Design review of a minibinder against an Actinomycetes acyl-CoA dehydrogenase

The target is an acyl-CoA dehydrogenase from Actinomycetes, or possibly one domain of it: MVSMPRSARLAAWASAWLNGSGSLDDVLTRVCGDDEPHDVVDVPGTDGTVSLVAALPALRDAGVSSFRVVLPAPGDPTGLGGPADLNADAVDAGETVLAVGAGDTAYALVPDIQAFGPPGDQGHFVTWRCREAIRPPAGPSLSEAEQELSSNLREAGSALAKLDVAAWRPEVATLLEEVRSSRVAEPLPRGFPARAQLVAARSIRLMAVADFALTDDGGAVSASAAESRRALLTPLERAARHALVAACNALEE

The starting design is a 67-residue minibinder: MRRRFTAEEFAEIRAILRRLMRRLLEELREADGRGSSPETEDRLEDKLIGLIRARIEFEIAEERARR

Modelled complex:
């Protein structure tokens, strides 16, 4: 089961806490998951290292009224506002949370994730580094991001469907139904729109497909085949990241 | 995937996935043309996601088995 990025979980559960539909205990449980309890540093109004339970109220006291996720990638800084060194660090991390308020109030929480233990059974330490940020422009709506995802999904399907036809036997179709099935149960807090839950679940599934294909490319079997898969799946993966962002940010709308 | 398939089985499964995907894309095009409910389109898109995943998984498994 592929899970949401940590920043997506933090943005979603912190937003639910801010609007009264979730608790700080929900934030600890749902954001940390199987990780060691997360640390937060440099939060305004605090000294040293604090927990998420202390960090979120301190950010609210500093004027934060909304939490957003950004899932940037090399060549895709969508959702970041600056400054440039913060943007670069967020791209390197592949994720960040933005905590924004009235006017120019904006902070970023960039995660520093460190694995420990043996391969295949690793735990993680996570430190969120709070930094002043520049408020980014509004991103696409949930509806706009969903349309883009649907368009890219259909284009990827069409591209995959253009190869040669061979003999077909119905009895193999049952086996394929077992392999294709993957479910993500309600990825967002209660209180999020039902449409956001569906879009998030769909996006997580597609990001998992892309991660599998782009990371586990069959070793050195064929650079040309791996490159072709990358070209086909990159627009779909990008659309899925943007749709997950829009879903996680849906309470702001 | 845990199951090992022969080269002939991989080719057959790949062909089946292509046919299923083409049929599903045609169903989506027809559903769009009829203005079908969002629930209908959601179900068809969820199936398409599953077929894309299966196609990629089998493609990679086939490449590994040929080594």
């Amino acid at each position: 089961m592929v899970s949401m990025p940590r920043s997506a979980r933090l943005a979603a559960w912190a937003s639910a806490w801010l609007n009264g539909s979730g608790s700080l205990d929900d934030v600890l449980t749902r954001v940390c998951g199987d990780d060691e309890p997360h640390d937060v540093v440099d939060v305004p109004g605090t000294d040293g290292t604090v927990s998420l339970v202390a960090a979120l109220p301190a950010l609210r006291d500093a004027g934060v009224s909304s939490f957003r996720v950004v899932l940037p990638a090399p060549g895709d800084p969508t959702g970041l506002g600056g400054p440039a060194d913060l943007n670069a660090d967020a791209v390197d991390a592949g994720e960040t949370v933005l905590a924004v308020g009235a006017g120019d109030t904006a902070y970023a929480l960039v995660p520093d994730i460190q694995a420990f233990g043996p391969p295949g059974d690793q735990g993680h330490f996570v430190t969120w580094r709070c930094r002043e940020a520049i408020r980014p422009p509004a991103g696409p709506s949930l509806s706009e991001a969903e349309q883009e995802l649907s368009s890219n999904l259909r284009e990827a399907g069409s591209a995959l469907a253009k190869l040669d036809v061979a003999a077909w036997r119905p009895e193999v179709a049952t086996l394929l139904e077992e392999v294709r099935s993957s479910r993500v149960a309600e990825p967002l807090p209660r209180g999020f729109p039902a449409r956001a839950q569906l879009v998030a679940a769909r996006s997580i599934r597609l990001m998992a497909v892309a991660d599998f294909a782009l990371t586990d490319d069959g070793g050195a079997v064929s650079a040309s085949a791996a490159e072709s898969r990358r070209a086909l799946l990159t627009p779909l993966e990008r659309a899925a990241r943007h749709a997950l962002v829009a879903a996680c940010n849906a309470l702001e709308e | 995937m845990r199951r090992r398939f022969t080269a002939e089985e991989f080719a057959e499964i790949r062909a089946i996935l292509r046919r299923l995907m083409r049929r599903l894309l045609e169903e989506l095009r027809e559903a769009d043309g009829r203005g079908s409910s969002p629930e209908t389109e959601d179900r068809l898109e969820d199936k398409l996601i599953g077929l894309i995943r299966a196609r990629i998984e089998f493609e990679i498994a086939e490449e590994r088995a040929r080594r």

All structures and binding outcomes here come from computed models of the complex, and none is measured.

The first step is R55→Y in the binder's second helix, and the design bearing it is predicted to outperform the starting one. Arginine packs against target L160 and hydrogen bonds to its backbone, while tyrosine keeps only the packing. Binder I60 also gains contact with target A213. An aromatic ring may suit L160 well enough to outweigh the lost bond. This variant becomes the parent, the best design so far and the base for further substitutions.

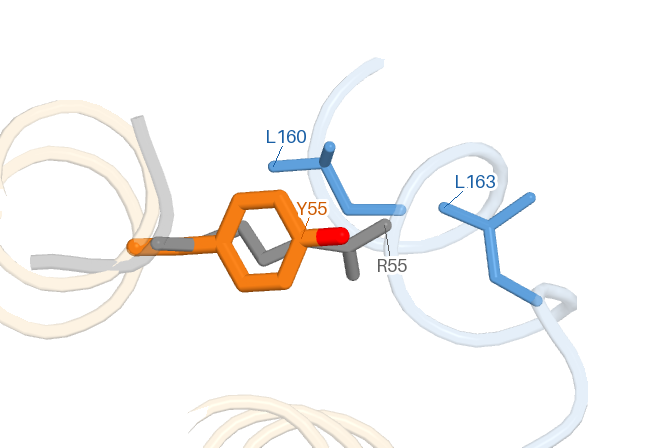
R55→Y beside target L160 and L163, with the old side chain gray, the new one orange and target residues blue. Dashes in these pictures mark polar contacts in a single prediction; the text counts only contacts that most of the models share.

With I60→Q, also in the second helix, the binder is expected to bind less avidly. Isoleucine lies against target F212, A213 and R229. Glutamine trades that packing for a hydrogen bond to the A213 backbone and contact with target D216, apparently a poor exchange on a partly nonpolar patch. I60 stays.

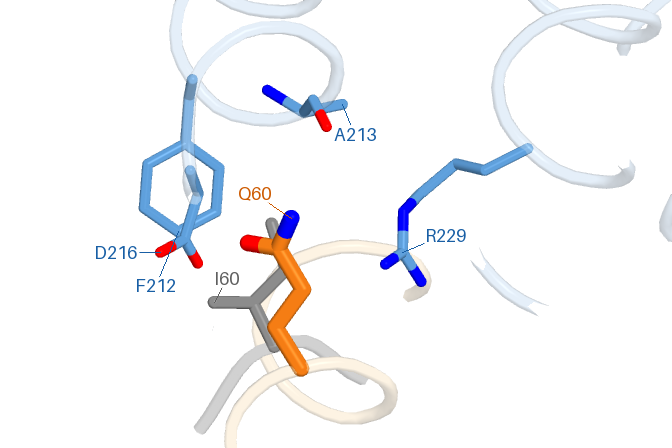
I60→Q with target F212, A213, D216 and R229.

Put simply, L17→R in the first helix leaves the modelled binder sticking about as tightly as before. Leucine touches target L176, whereas arginine finds no lasting partner, suggesting that this contact contributes little. The parent keeps L17.

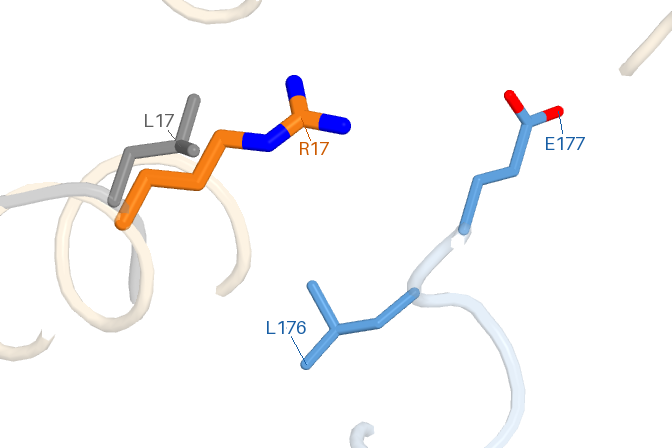
L17→R with target L176 and E177.

Next to the parent, the variant combining A15→R and G50→D is predicted to bind far better. In the first helix, position 15 moves its contact from target V165 to D164. In the second, glycine only grazes target V179 and R205, while aspartate rests against V179 and forms salt bridges with target R183 and R205. An acid between two arginines is a plausible source of the gain, although neither substitution is tested alone. Both carry forward.

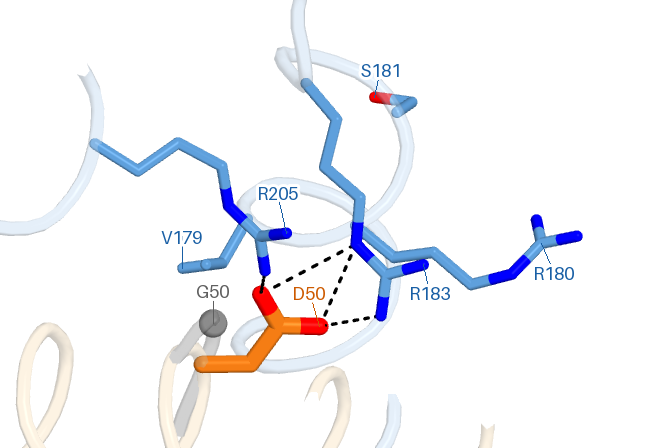
G50→D with target V179, R180, R183 and R205.

The binder bearing R53→Q and R67→Y falls far short of the new parent in the predictions. In the second helix, glutamine keeps the contacts with target V179 and V209 but hydrogen bonds to target R205 instead of S182. Position 67, the binder's last, only skims the target with either residue. Binder I13 and E45 lose their packing against target V172 and L153, respectively. The cause is unclear, and neither substitution is kept.

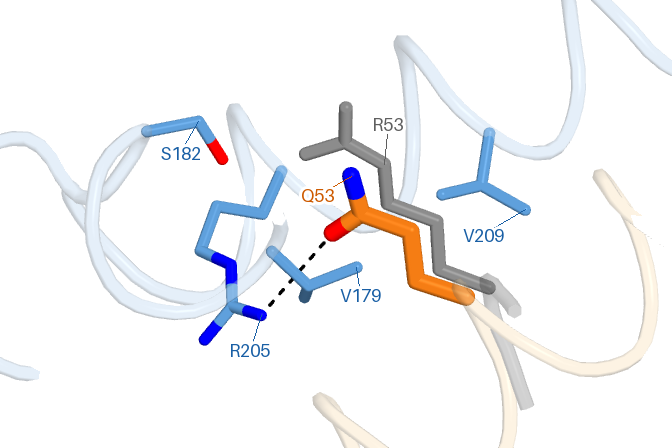
R53→Q with target V179, S182, R205 and V209.

With M1→L at its amino terminus, the binder is expected to bind far less avidly. Methionine reaches target L175, while leucine makes no stable contact, and binder R18 loses packing against target L160 and K162. Methionine's longer, flexible chain may matter, though these changes hardly explain so large a drop. M1 stays.

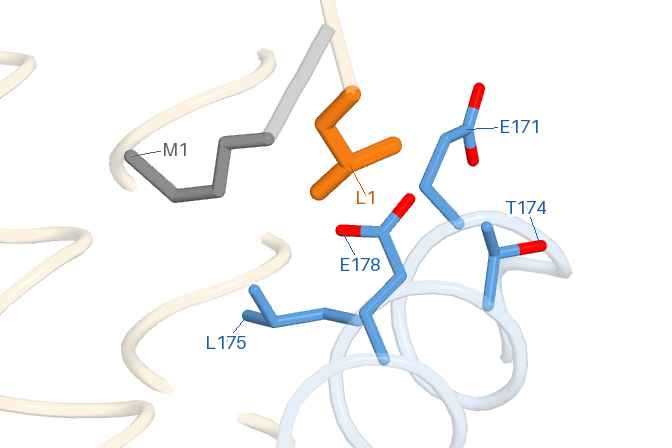
M1→L with target E171, T174, L175 and E178.

E63→D, late in the second helix, makes the binder stick less tightly in the model. Both acids form a salt bridge with target R229, but aspartate sits against target G218 instead of A220. Since the charge is unchanged, glutamate's extra length probably gives the better fit, and the parent keeps it.

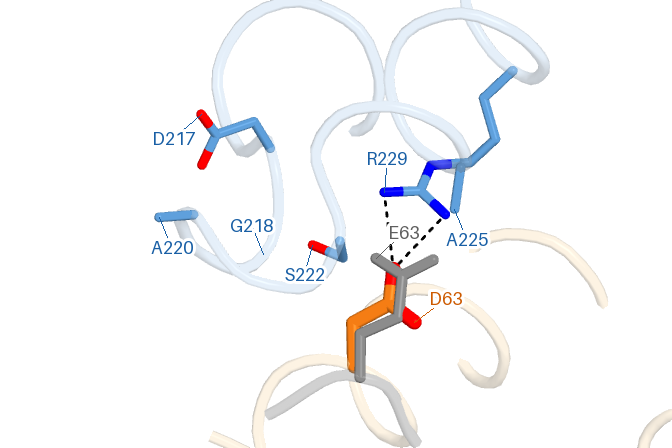
E63→D with target G218, A220 and R229.

Compared with the parent, the I60→V variant is predicted to bind far worse. Valine still meets target F212, A213 and R229 but no longer reaches D216. Glutamine touches D216 and also fares worse, so the site seems to need both the size and the nonpolar character of isoleucine. I60 again stays.

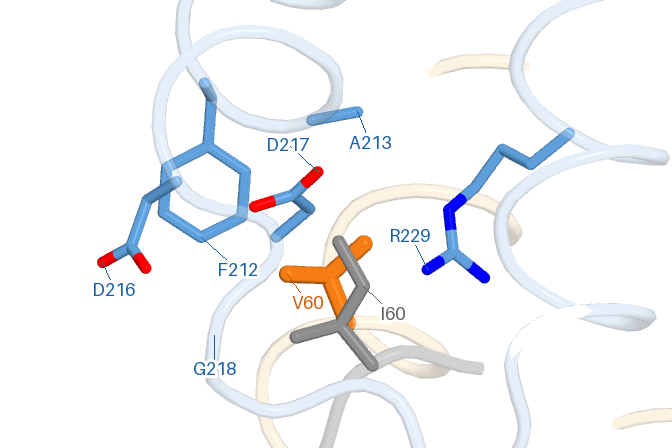
I60→V with target F212, A213, D216 and R229.

The binder bearing L25→W and D42→Y is computed to underperform the parent by a wide margin. In the first helix, tryptophan keeps contact with target R154 and S158 but loses G157. In the second, tyrosine gives up aspartate's salt bridges to target R195 and R202 and its contact with L198. Removing an acid from this basic patch is likely costly, but the bulk at position 25 may also contribute. Both are dropped.

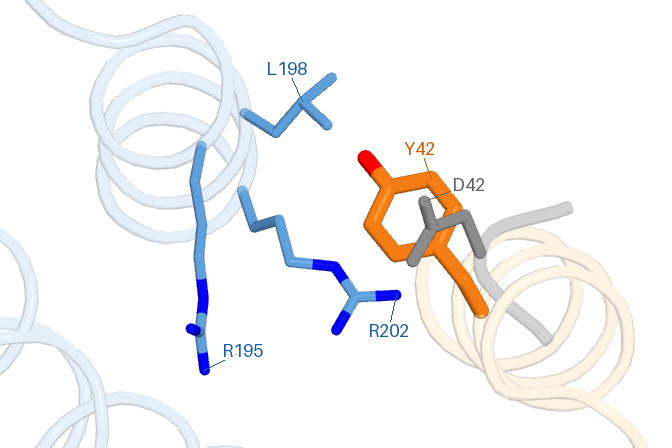
D42→Y with target R195, L198 and R202.

With M1→Y and I13→W, the binder is predicted to bind much less avidly. Tyrosine loses methionine's hold on target L175 and merely brushes E178. In the first helix, tryptophan adds target E171 and L175 to the existing V172 contact, while binder E9 loses its salt bridge to target R169. The result echoes the earlier replacement of M1, though tryptophan may share the blame. The parent is unchanged.

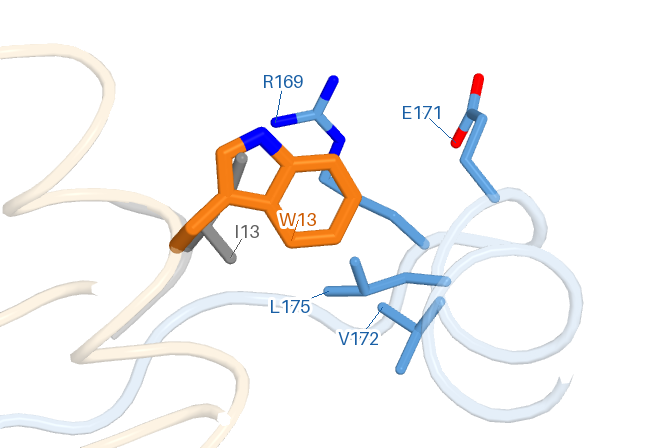
I13→W with target R169, E171, V172 and L175.

Together, R19→I and L28→W in the first helix make the modelled binder stick far less tightly. Isoleucine replaces a hydrogen bond to the backbone of target A166 with packing along D164, V165 and A166. Tryptophan, like leucine, lies against target R154, but binder E45 loses its bonds to target S150 and R154 as binder E41 pairs with R154. The large ring may disturb this polar network. Neither substitution is kept.

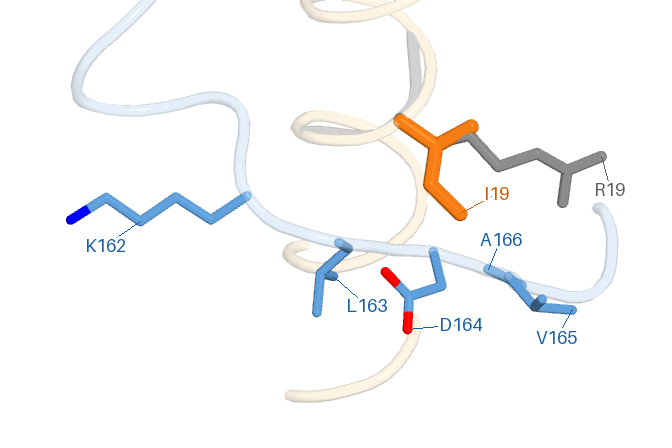
R19→I with target D164, V165 and A166.

Next to the parent, the variant with L28→F alone is predicted to bind far worse. The contact with target R154 persists, but binder R18 loses its salt bridge to target D164, and binder R19 its hydrogen bond to target A166. Along with the previous step, this suggests that an aromatic ring here shifts how the first helix sits. L28 stays.

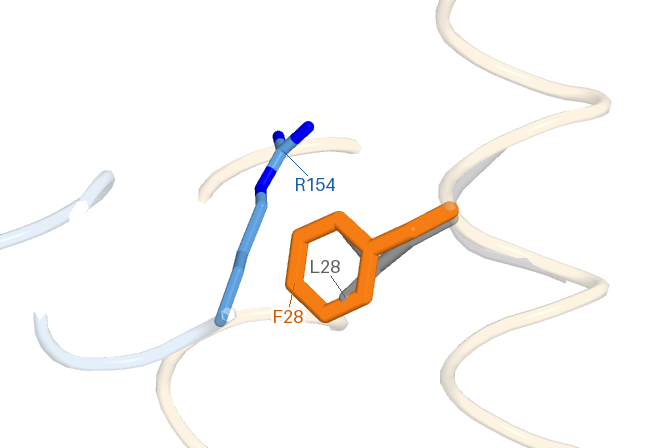
L28→F with target R154.

The binder bearing L48→I in the second helix is predicted to underperform the parent. Both isomers touch target L153, so the contacts do not explain the loss. Isoleucine branches closer to the backbone and may fit the helix less comfortably. L48 is retained.

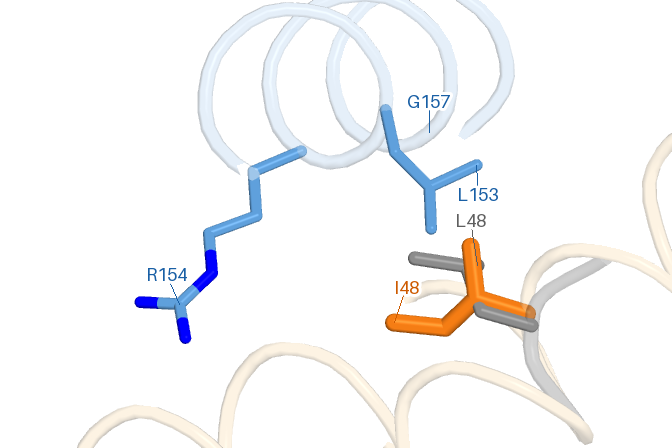
L48→I with target L153, R154 and G157.

With L25→Y and R53→L, the binder is expected to bind far less avidly. Tyrosine, like tryptophan before it, loses target G157, hinting that large rings cannot settle close to this glycine. Leucine gives up the hydrogen bond to target S182 and adds R183, R205 and L206 to the contacts with V179 and V209. That broader packing does not rescue the pair, and both are dropped.

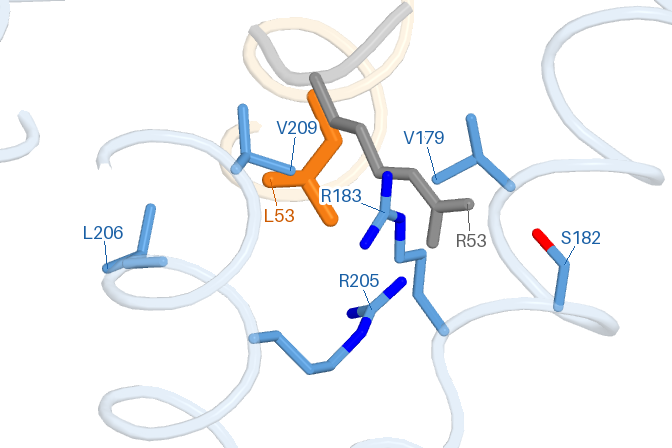
R53→L with target V179, S182, R183, R205, L206 and V209.

Put simply, I16→A with R53→I makes the binder stick more tightly in the prediction. In the first helix, alanine gives up isoleucine's packing against target W168, R169 and V172, leaving only glancing contacts. I53 loses the hydrogen bond to target S182, keeps V179 and V209, and adds R205. A nonpolar side chain plausibly suits the two valines, and the smaller residue at 16 may let the first helix resettle, but the effects cannot be separated. Both are kept.

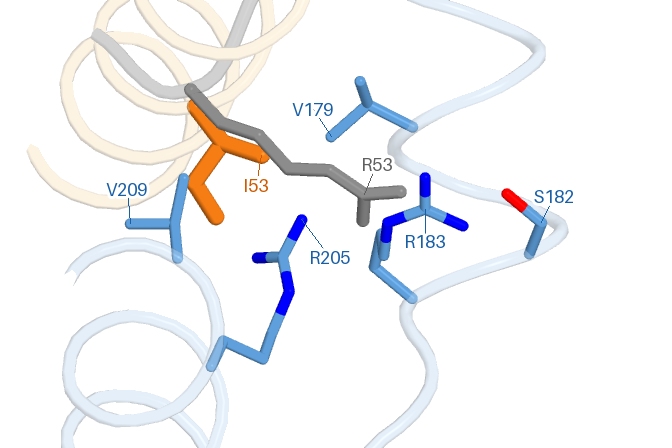
R53→I with target V179, S182, R183, R205 and V209.

This variant is the best overall. It carries A15→R, I16→A, G50→D, R53→I and R55→Y, has a confidently modelled interface, and is predicted to bind far better than the starting design.

Its sequence is: MRRRFTAEEFAEIRRALRRLMRRLLEELREADGRGSSPETEDRLEDKLIDLIIAYIEFEIAEERARR

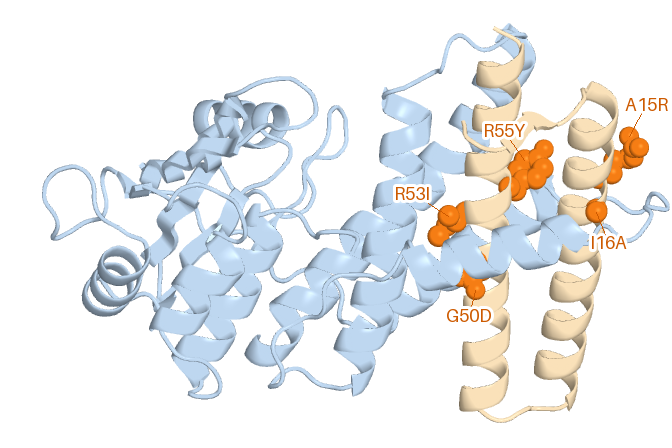
The final complex, with the target pale blue, the binder pale orange and side chains that differ from the start as orange spheres.

The predictions favor a binder that meets this target's arginines with acids. In the final model, binder D42, E45 and D46 converge on target R202, with D42 also reaching R195, while binder D32 and E45 pair with target R154. Binder D50 pairs with target R205, E57 with target R183, and E59 and E63 with target R229. At position 63, glutamate is preferred to aspartate.

Between these charges, the models favor closely fitted hydrophobic side chains: binder L48 and I49 on target L153, Y55 on target L160, and I60 on target F212 and A213. Single substitutions support the choices at 48, 55 and 60, whereas R15, A16, D50 and I53 are supported only in pairs. Position 17 tolerates arginine, and M1 appears worth keeping although it has no firm contact in the final model. The predictions argue against a smaller or polar residue at 60 and an aromatic ring at 28. Less certainly, since those substitutions come only in pairs, they also argue against large rings at 13 or 25 and against losing the acid at 42.